The starting design is a nanobody that sits against a largely helical surface of a bacterial DUF433 domain-containing protein, using all three CDR loops and part of its framework. All structures and binding outcomes here come from computation, with nothing measured.

Target: MSTASTTSTTYEHVQIDTQGTPIIAGTTMKIVELVMAQMAHGWSPEELHFQHPYLTLGQIHSALAYYWDHKEELDADIERRWQYAEETRRKAGASPLAAKLRSQGLLS

Starting nanobody: EVQLVESGGGLVQPGRSLTLSCAASGFMFGGFSMGWYRQAPGKQRELVAAINGIFNRVADSVKGRFTISRDNAKNSIYLQMNSLRPEDTALYYCAAFYFEEFDEYWGQGTQVTVSS

A model of the two together, with the target as the first chain:
């Protein structure tokens, strides 16, 4: 199967990638990545733009609108991804060699 | 460059409360989930609570007694520990994990000892 095209949404700057993940159209930026950054810092859309100068305010506002209109689904996806990562960390902690390499590899 | 500094541990009597703090520095983006983990001597490290911009979660073993919160202005997270029990005795670590990545950062830990 060749590279599948993204799927459009009713939001001009939001598309769904081939794995079903909402992204800012024409970029690899996931909607949830932008939202997590905003929420962690309490940024306004203008502050968010300052931190991501490669995005337009139109893209930012469209992403935020899309998130709030699909909040339940996207929050569940964020938690599912976190659970996967937490389980992976737990399994790595059960392997002494892997845990040692991962933890001590923080140096560089 | 990423640094996590815990504080607030100590010796307390059962039934009392403590607040742990973790100040984060060296990262500008909120793509991180942060959490509190604890490890008692001879036991495996366990998740106590986690928080990010979207959700928070508290382990079943401390549900109803511990609360995690975040202060964006101070770039800090907190663990409010109420109704402390001797089994809560452990070294408590702050940790941060970048979204979808396995980059992980750990603090040095702060000791909480609950005994009469």
């Amino acid at each position: 199967m060749s590279t599948a095209s993204t799927t459009s949404t009713t939001y001009e700057h939001v598309q769904i990638d081939t794995q079903g993940t909402p992204i800012i159209a024409g970029t690899t930026m996931k909607i949830v990545e932008l939202v997590m950054a905003q929420m962690a810092h309490g940024w306004s859309p203008e502050e968010l733009h300052f931190q991501h100068p490669y995005l337009t305010l139109g893209q930012i506002h469209s992403a935020l609108a899309y998130y709030w209109d699909h909040k339940e689904e996207l929050d569940a996806d964020i938690e599912r991804r976190w659970q996967y990562a937490e389980e992976t960390r737990r399994k790595a902690g059960a392997s002494p060699l892997a845990a040692k390499l991962r933890s001590q590899g923080l140096l560089s | 460059e990423v640094q996590l500094v815990e504080s607030g541990g100590g010796l307390v009597q059962p039934g009392r409360s403590l607040t742990l703090s973790c100040a984060a520095s060296g990262f500008m983006f909120g793509g991180f989930s942060m959490g509190w983990y604890r490890q008692a001597p001879g036991k495996q490290r366990e998740l106590v609570a986690a928080i990010n911009g979207i959700f928070n979660r508290v382990a079943d073993s401390v549900k109803g007694r511990f609360t995690i919160s975040r202060d964006n202005a101070k770039n800090s997270i907190y663990l409010q520990m109420n109704s402390l029990r001797p089994e809560d005795t452990a070294l408590y670590y702050c940790a941060a994990f970048y979204f979808e990545e396995f980059d992980e950062y750990w603090g040095q830990g702060t000791q909480v000892t609950v005994s009469s």

Numbering runs sequentially along each chain. In CDR2, I54 and F55 cover the target's I78 and its neighbors, while R57 forms a salt bridge with target E79. CDR3 sets F99 against target V32 and M36 and pairs E100 with target K30 and R81. The CDR1 backbone hydrogen-bonds to target H41. Each mutant is compared with the template, the best design so far.

What do F29I, G30D and S33D do in CDR1?

Prediction: Affinity is much lower. No reliable complex emerges, so the new contacts are unknown. Aspartates beside the target's H41, M36 and W82 may be costly to bury.

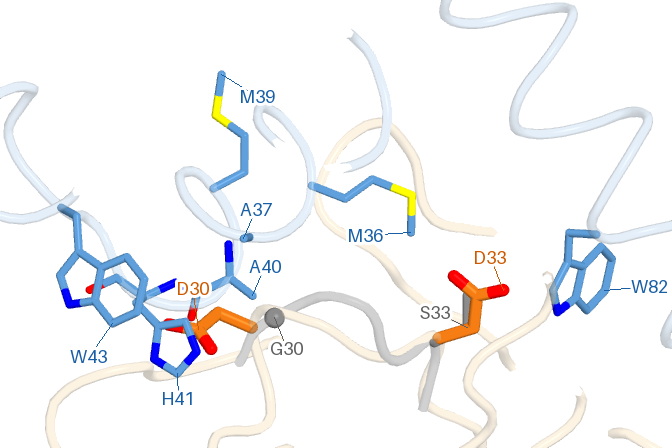
G30D and S33D overlaid on the template's pose near target M36, H41 and W82, with old side chains gray, new ones orange and target residues blue. Throughout, dashed lines are the polar contacts of just the one model drawn; the description keeps to bonds found in a majority of the models.

How does CDR2 respond to G53S, F55G and R57G?

Prediction: Binding is far weaker, with no dependable placement. The glycines remove both the ring lying on target I78, E79 and W82 and the salt bridge to E79, probably stripping away an anchor.

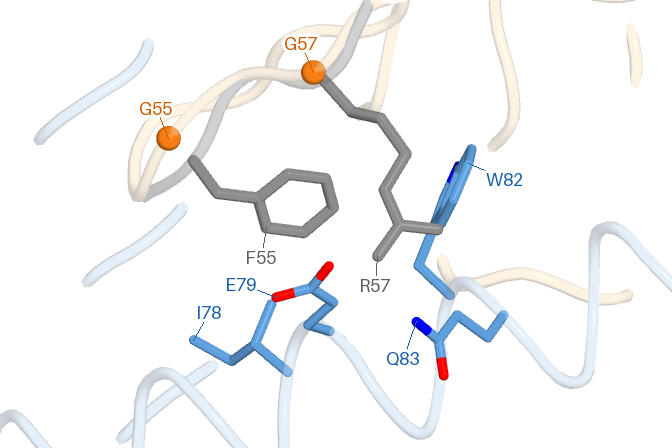
F55G and R57G on the template's pose, beside target I78, E79 and W82.

What about M28T, F97W and E104P?

Prediction: Affinity falls sharply, and the model cannot settle on a complex. Tryptophan may crowd target R89 where F97 rested, or proline may distort CDR3.

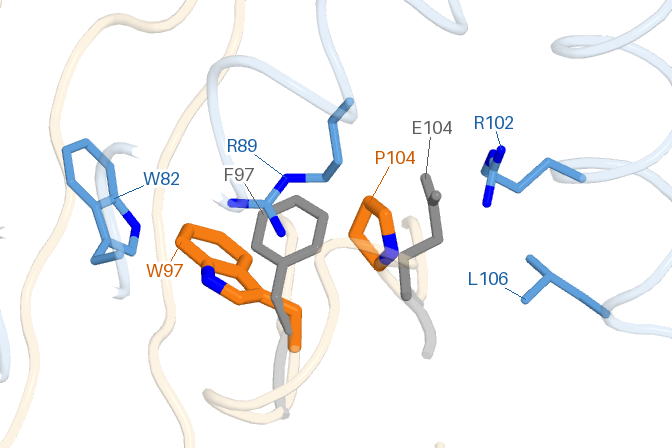
F97W and E104P superimposed on the template near target W82 and R89.

What happens with G30R, F97L and E100Q?

Prediction: Binding is much weaker, and the geometry is uncertain. Neutral glutamine cannot reproduce E100's salt bridges to target K30 and R81, though the other substitutions may share the blame.

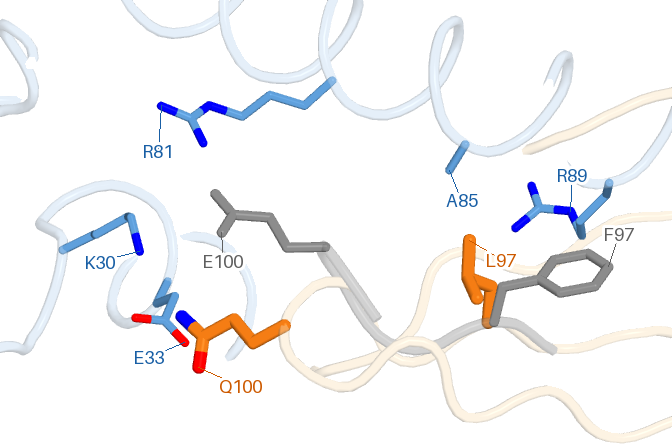
E100Q and F97L on the template's pose, near target K30, R81 and R89.

How do G30S, F99G and F102Y fare?

Prediction: Affinity is far lower, without a trustworthy structure. One plausible cause is the gap glycine would leave where F99 lay against target V32, E33, M36 and R81.

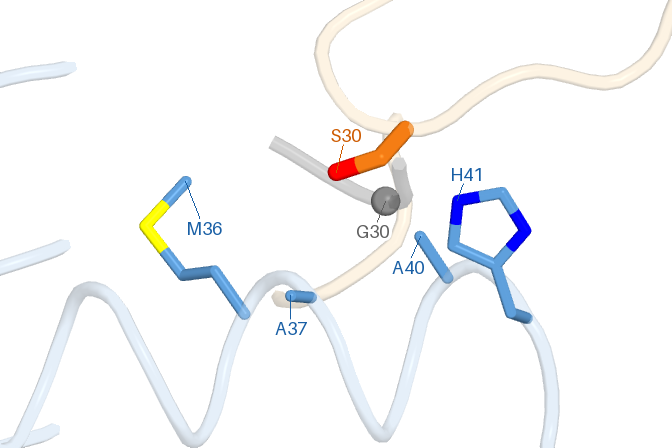
G30S beside target A37, A40 and H41.

What follows from R57G, E100R and E104P?

Prediction: Binding weakens greatly, and no clear arrangement is found. The mutant gives up the side chains that pair with target E79, K30 and R81, which likely spoils the charge match in both CDR2 and CDR3.

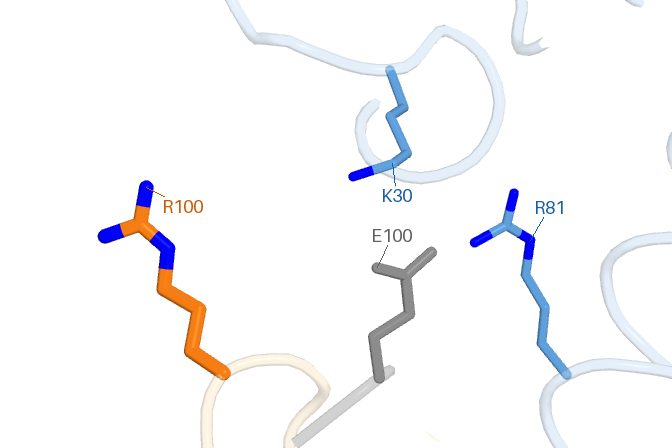
E100R overlaid on the template beside target K30 and R81.

What does F55R do alone?

Prediction: Affinity is much lower, and the nanobody cannot be placed reliably. Although target E79 is nearby, a flexible, charged arginine apparently cannot replace a flat, nonpolar ring against target I78 and W82.

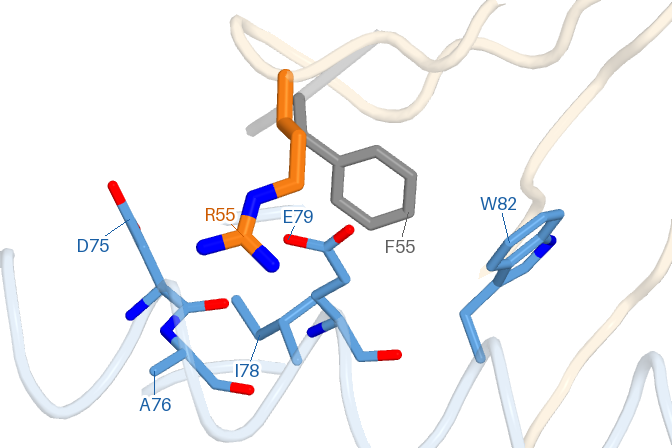
F55R on the template's pose, among target I78, E79 and W82.

And A50E, G53R and I54V together?

Prediction: Binding is far weaker, leaving the contacts unresolved. Small A50 sat against target W82 and G53 grazed target M39 and A40, so long, charged replacements may not fit. Valine also shortens the side chain that reached target I78.

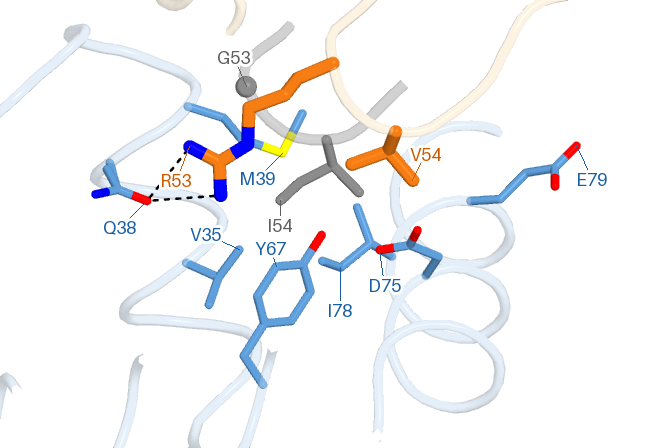
I54V and G53R near target M39, D75 and I78.

What comes of G30R, F102L and E104Q?

Prediction: Affinity is higher, and this mutant becomes the template. L102 keeps the old ring's packing on target A85 and T88 and adds a backbone hydrogen bond to R89. Q104 rests against that same arginine, which E104 only brushed. R30 loses glycine's backbone bond to target H41, while Y98 gains a hydrogen bond to target E33. A closer fit around R89 may explain the gain, but no substitution can be credited alone.

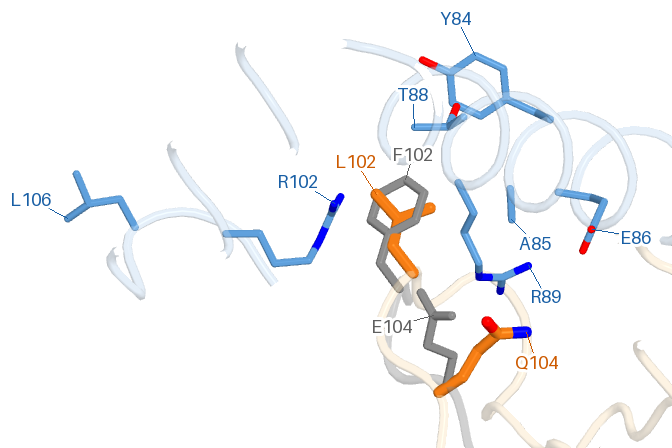
F102L and E104Q beside target A85, T88 and R89.

How does F97H affect this template?

Prediction: Binding is stronger, so H97 is carried forward. Phenylalanine touched target W82 and R89. Histidine lets go of W82 but stays against R89 and hydrogen-bonds to it, suggesting that a polar ring suits this arginine better. Elsewhere, R30's backbone bond to target H41 appears as F29's is lost.

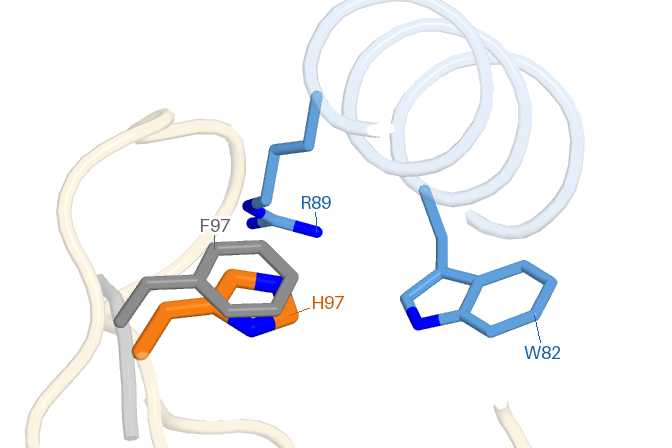
F97H with target W82 and R89.

What if R30G, S33T and F99M come next?

Prediction: Affinity rises, and all three enter the template. M99 keeps the contacts with target V32, E33 and M36 but drops those with K30 and R81, so its flexible chain may fit the nonpolar patch more neatly. G30 retains the backbone bond to target H41, and T33 only skims target W82. The gain could also arise elsewhere, since M28 now lies against target H41 and W43, and framework Q44 bonds to the backbone of target R90.

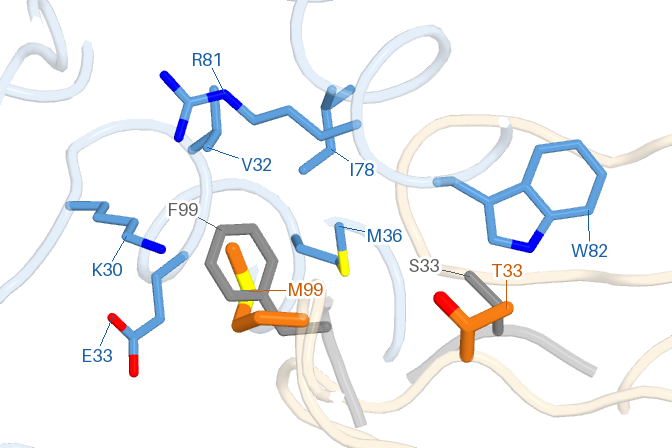
F99M and S33T near target V32, E33, M36 and W82.

Where do F29V, G30K and F55Y lead?

Prediction: Binding is much weaker, with no credible complex. Tyrosine's hydroxyl may be hard to accommodate near target I78 and W82, though the CDR1 changes near target H41 could matter too.

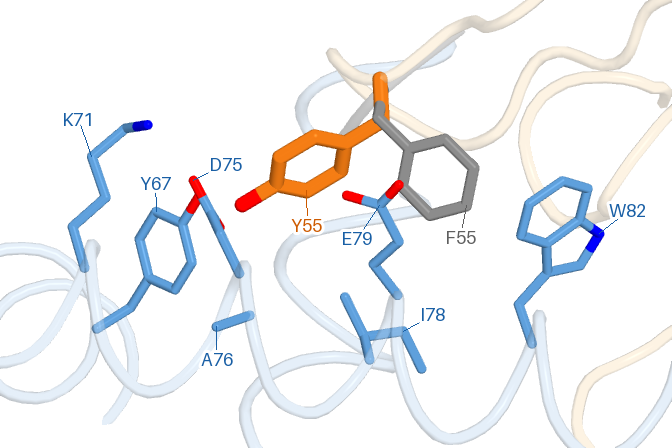
F55Y superimposed on the template near target I78, E79 and W82.

What does E100R do by itself?

Prediction: Affinity is lower. Glutamate's salt bridges to target K30 and R81 give way to one with D77, and M99 loses touch with target V32. The new arginine also lies close to the target's positive R81, so the trade appears electrostatically unfavorable.

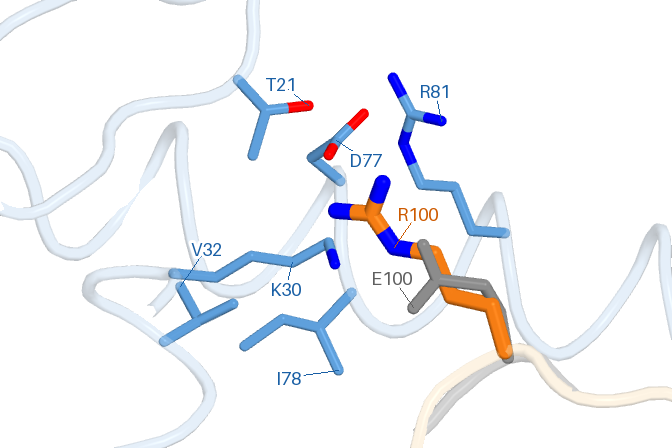
E100R among target K30, D77 and R81.

How about G30S, R57G and Q104P?

Prediction: Binding weakens markedly, and the nanobody shifts. G57 lacks arginine's salt bridge to target E79 and its packing on W82, while S30 loses the backbone bond to target H41. P104 still meets target R89, so the contacts point more toward the other two substitutions.

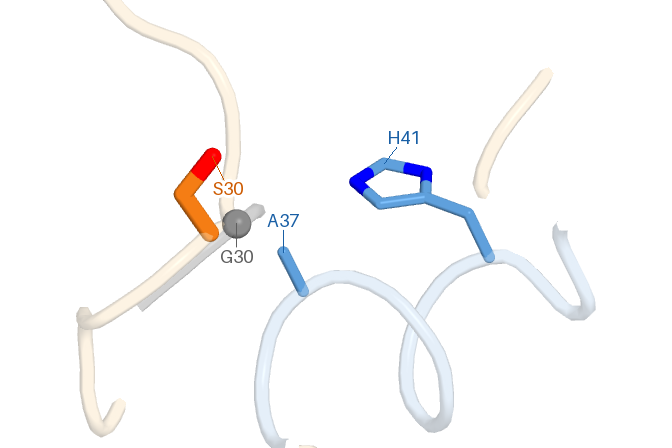
G30S next to target A37 and H41.

What is the effect of N52R?

Prediction: Affinity drops steeply, and no convincing orientation remains. The compact asparagine was tucked against target M36, where arginine probably has too little room.

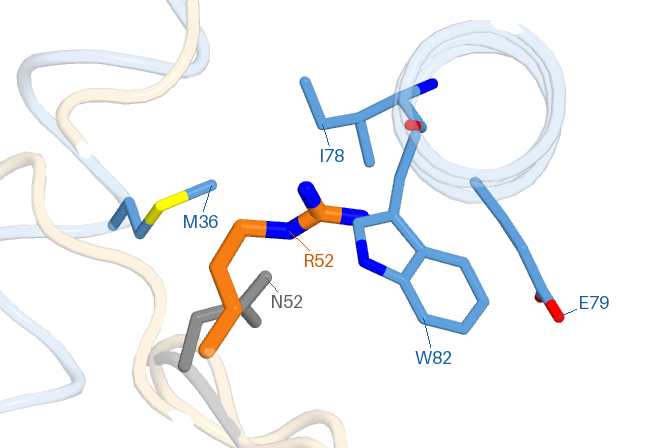
N52R on the template's pose, near target M36, I78 and W82.

What do T33I, R57K and M99Y bring?

Prediction: Binding is far weaker. I33 now presses on target W82, K57 preserves the salt bridge to target E79, and Y99 trades target E33 for K30 and I78. Q44's bond to target R90 disappears, but the contacts do not readily explain so large a loss.

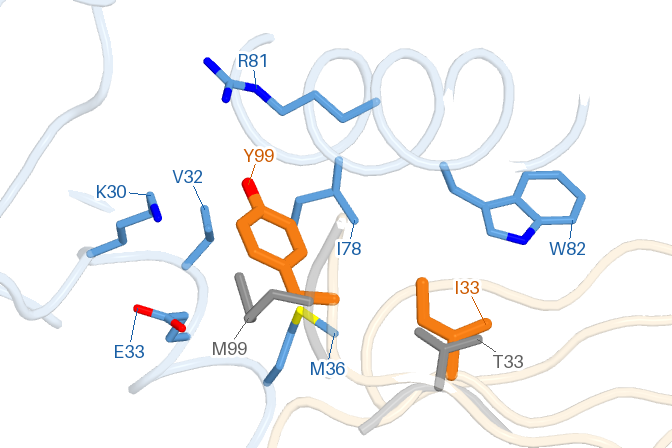
M99Y and T33I near target K30, M36, I78 and W82.

How does the template take F29I, F55Y and Y98P?

Prediction: Affinity is much lower, with no reliable binding mode. Proline removes the side chain that hydrogen-bonded to target E33 and may bend CDR3. F55Y is again a suspect, but is not isolated.

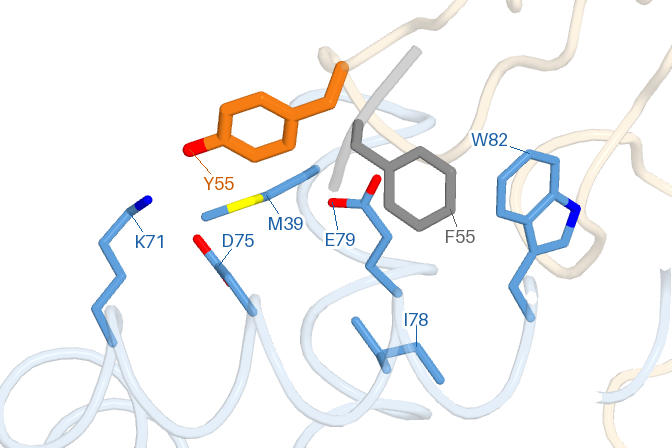
F55Y overlaid on the template beside target D75, I78 and W82.

What does F32Y change?

Prediction: Affinity is about the same, and the template keeps F32. Either ring makes only glancing contact with target M36, so the added hydroxyl seems to have little to act on.

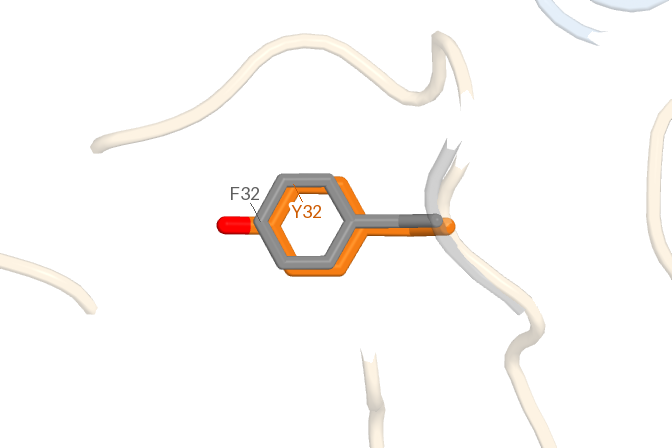
F32Y, with no target residue close enough to draw.

The best design overall carries S33T, F97H, F99M, F102L and E104Q, with position 30 back at glycine. Its predicted binding is far stronger than the starting design's.

Final nanobody: EVQLVESGGGLVQPGRSLTLSCAASGFMFGGFTMGWYRQAPGKQRELVAAINGIFNRVADSVKGRFTISRDNAKNSIYLQMNSLRPEDTALYYCAAHYMEELDQYWGQGTQVTVSS

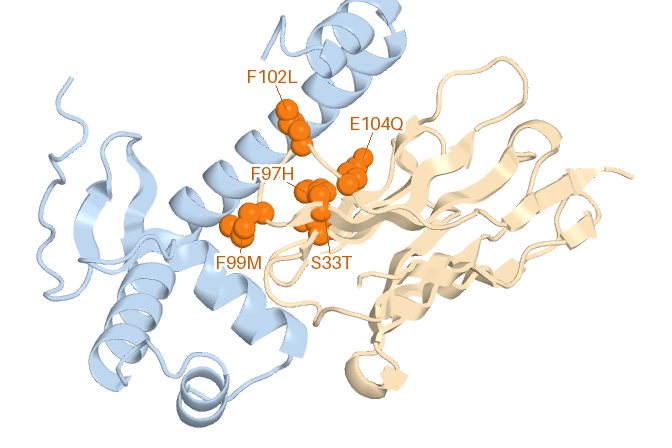
The whole final complex, with the target pale blue, the nanobody pale orange and side chains that differ from the start as orange spheres.

The predictions favor a nonpolar center with matched charges around it. On the nanobody, that means phenylalanine at 55 against target I78 and W82, a compact residue at 52 beside target M36, and glutamate at 100 facing target K30 and R81. At 97, they favor histidine, which both packs against and hydrogen-bonds to target R89.

Combined substitutions give less direct support to arginine at 57 opposite target E79, methionine at 99 on target V32 and M36, and leucine at 102 and glutamine at 104 around target R89. The changes to avoid are arginine at 52, 55 or 100 and, probably, glycine in place of the side chains that carry the interface at 55, 57 and 99.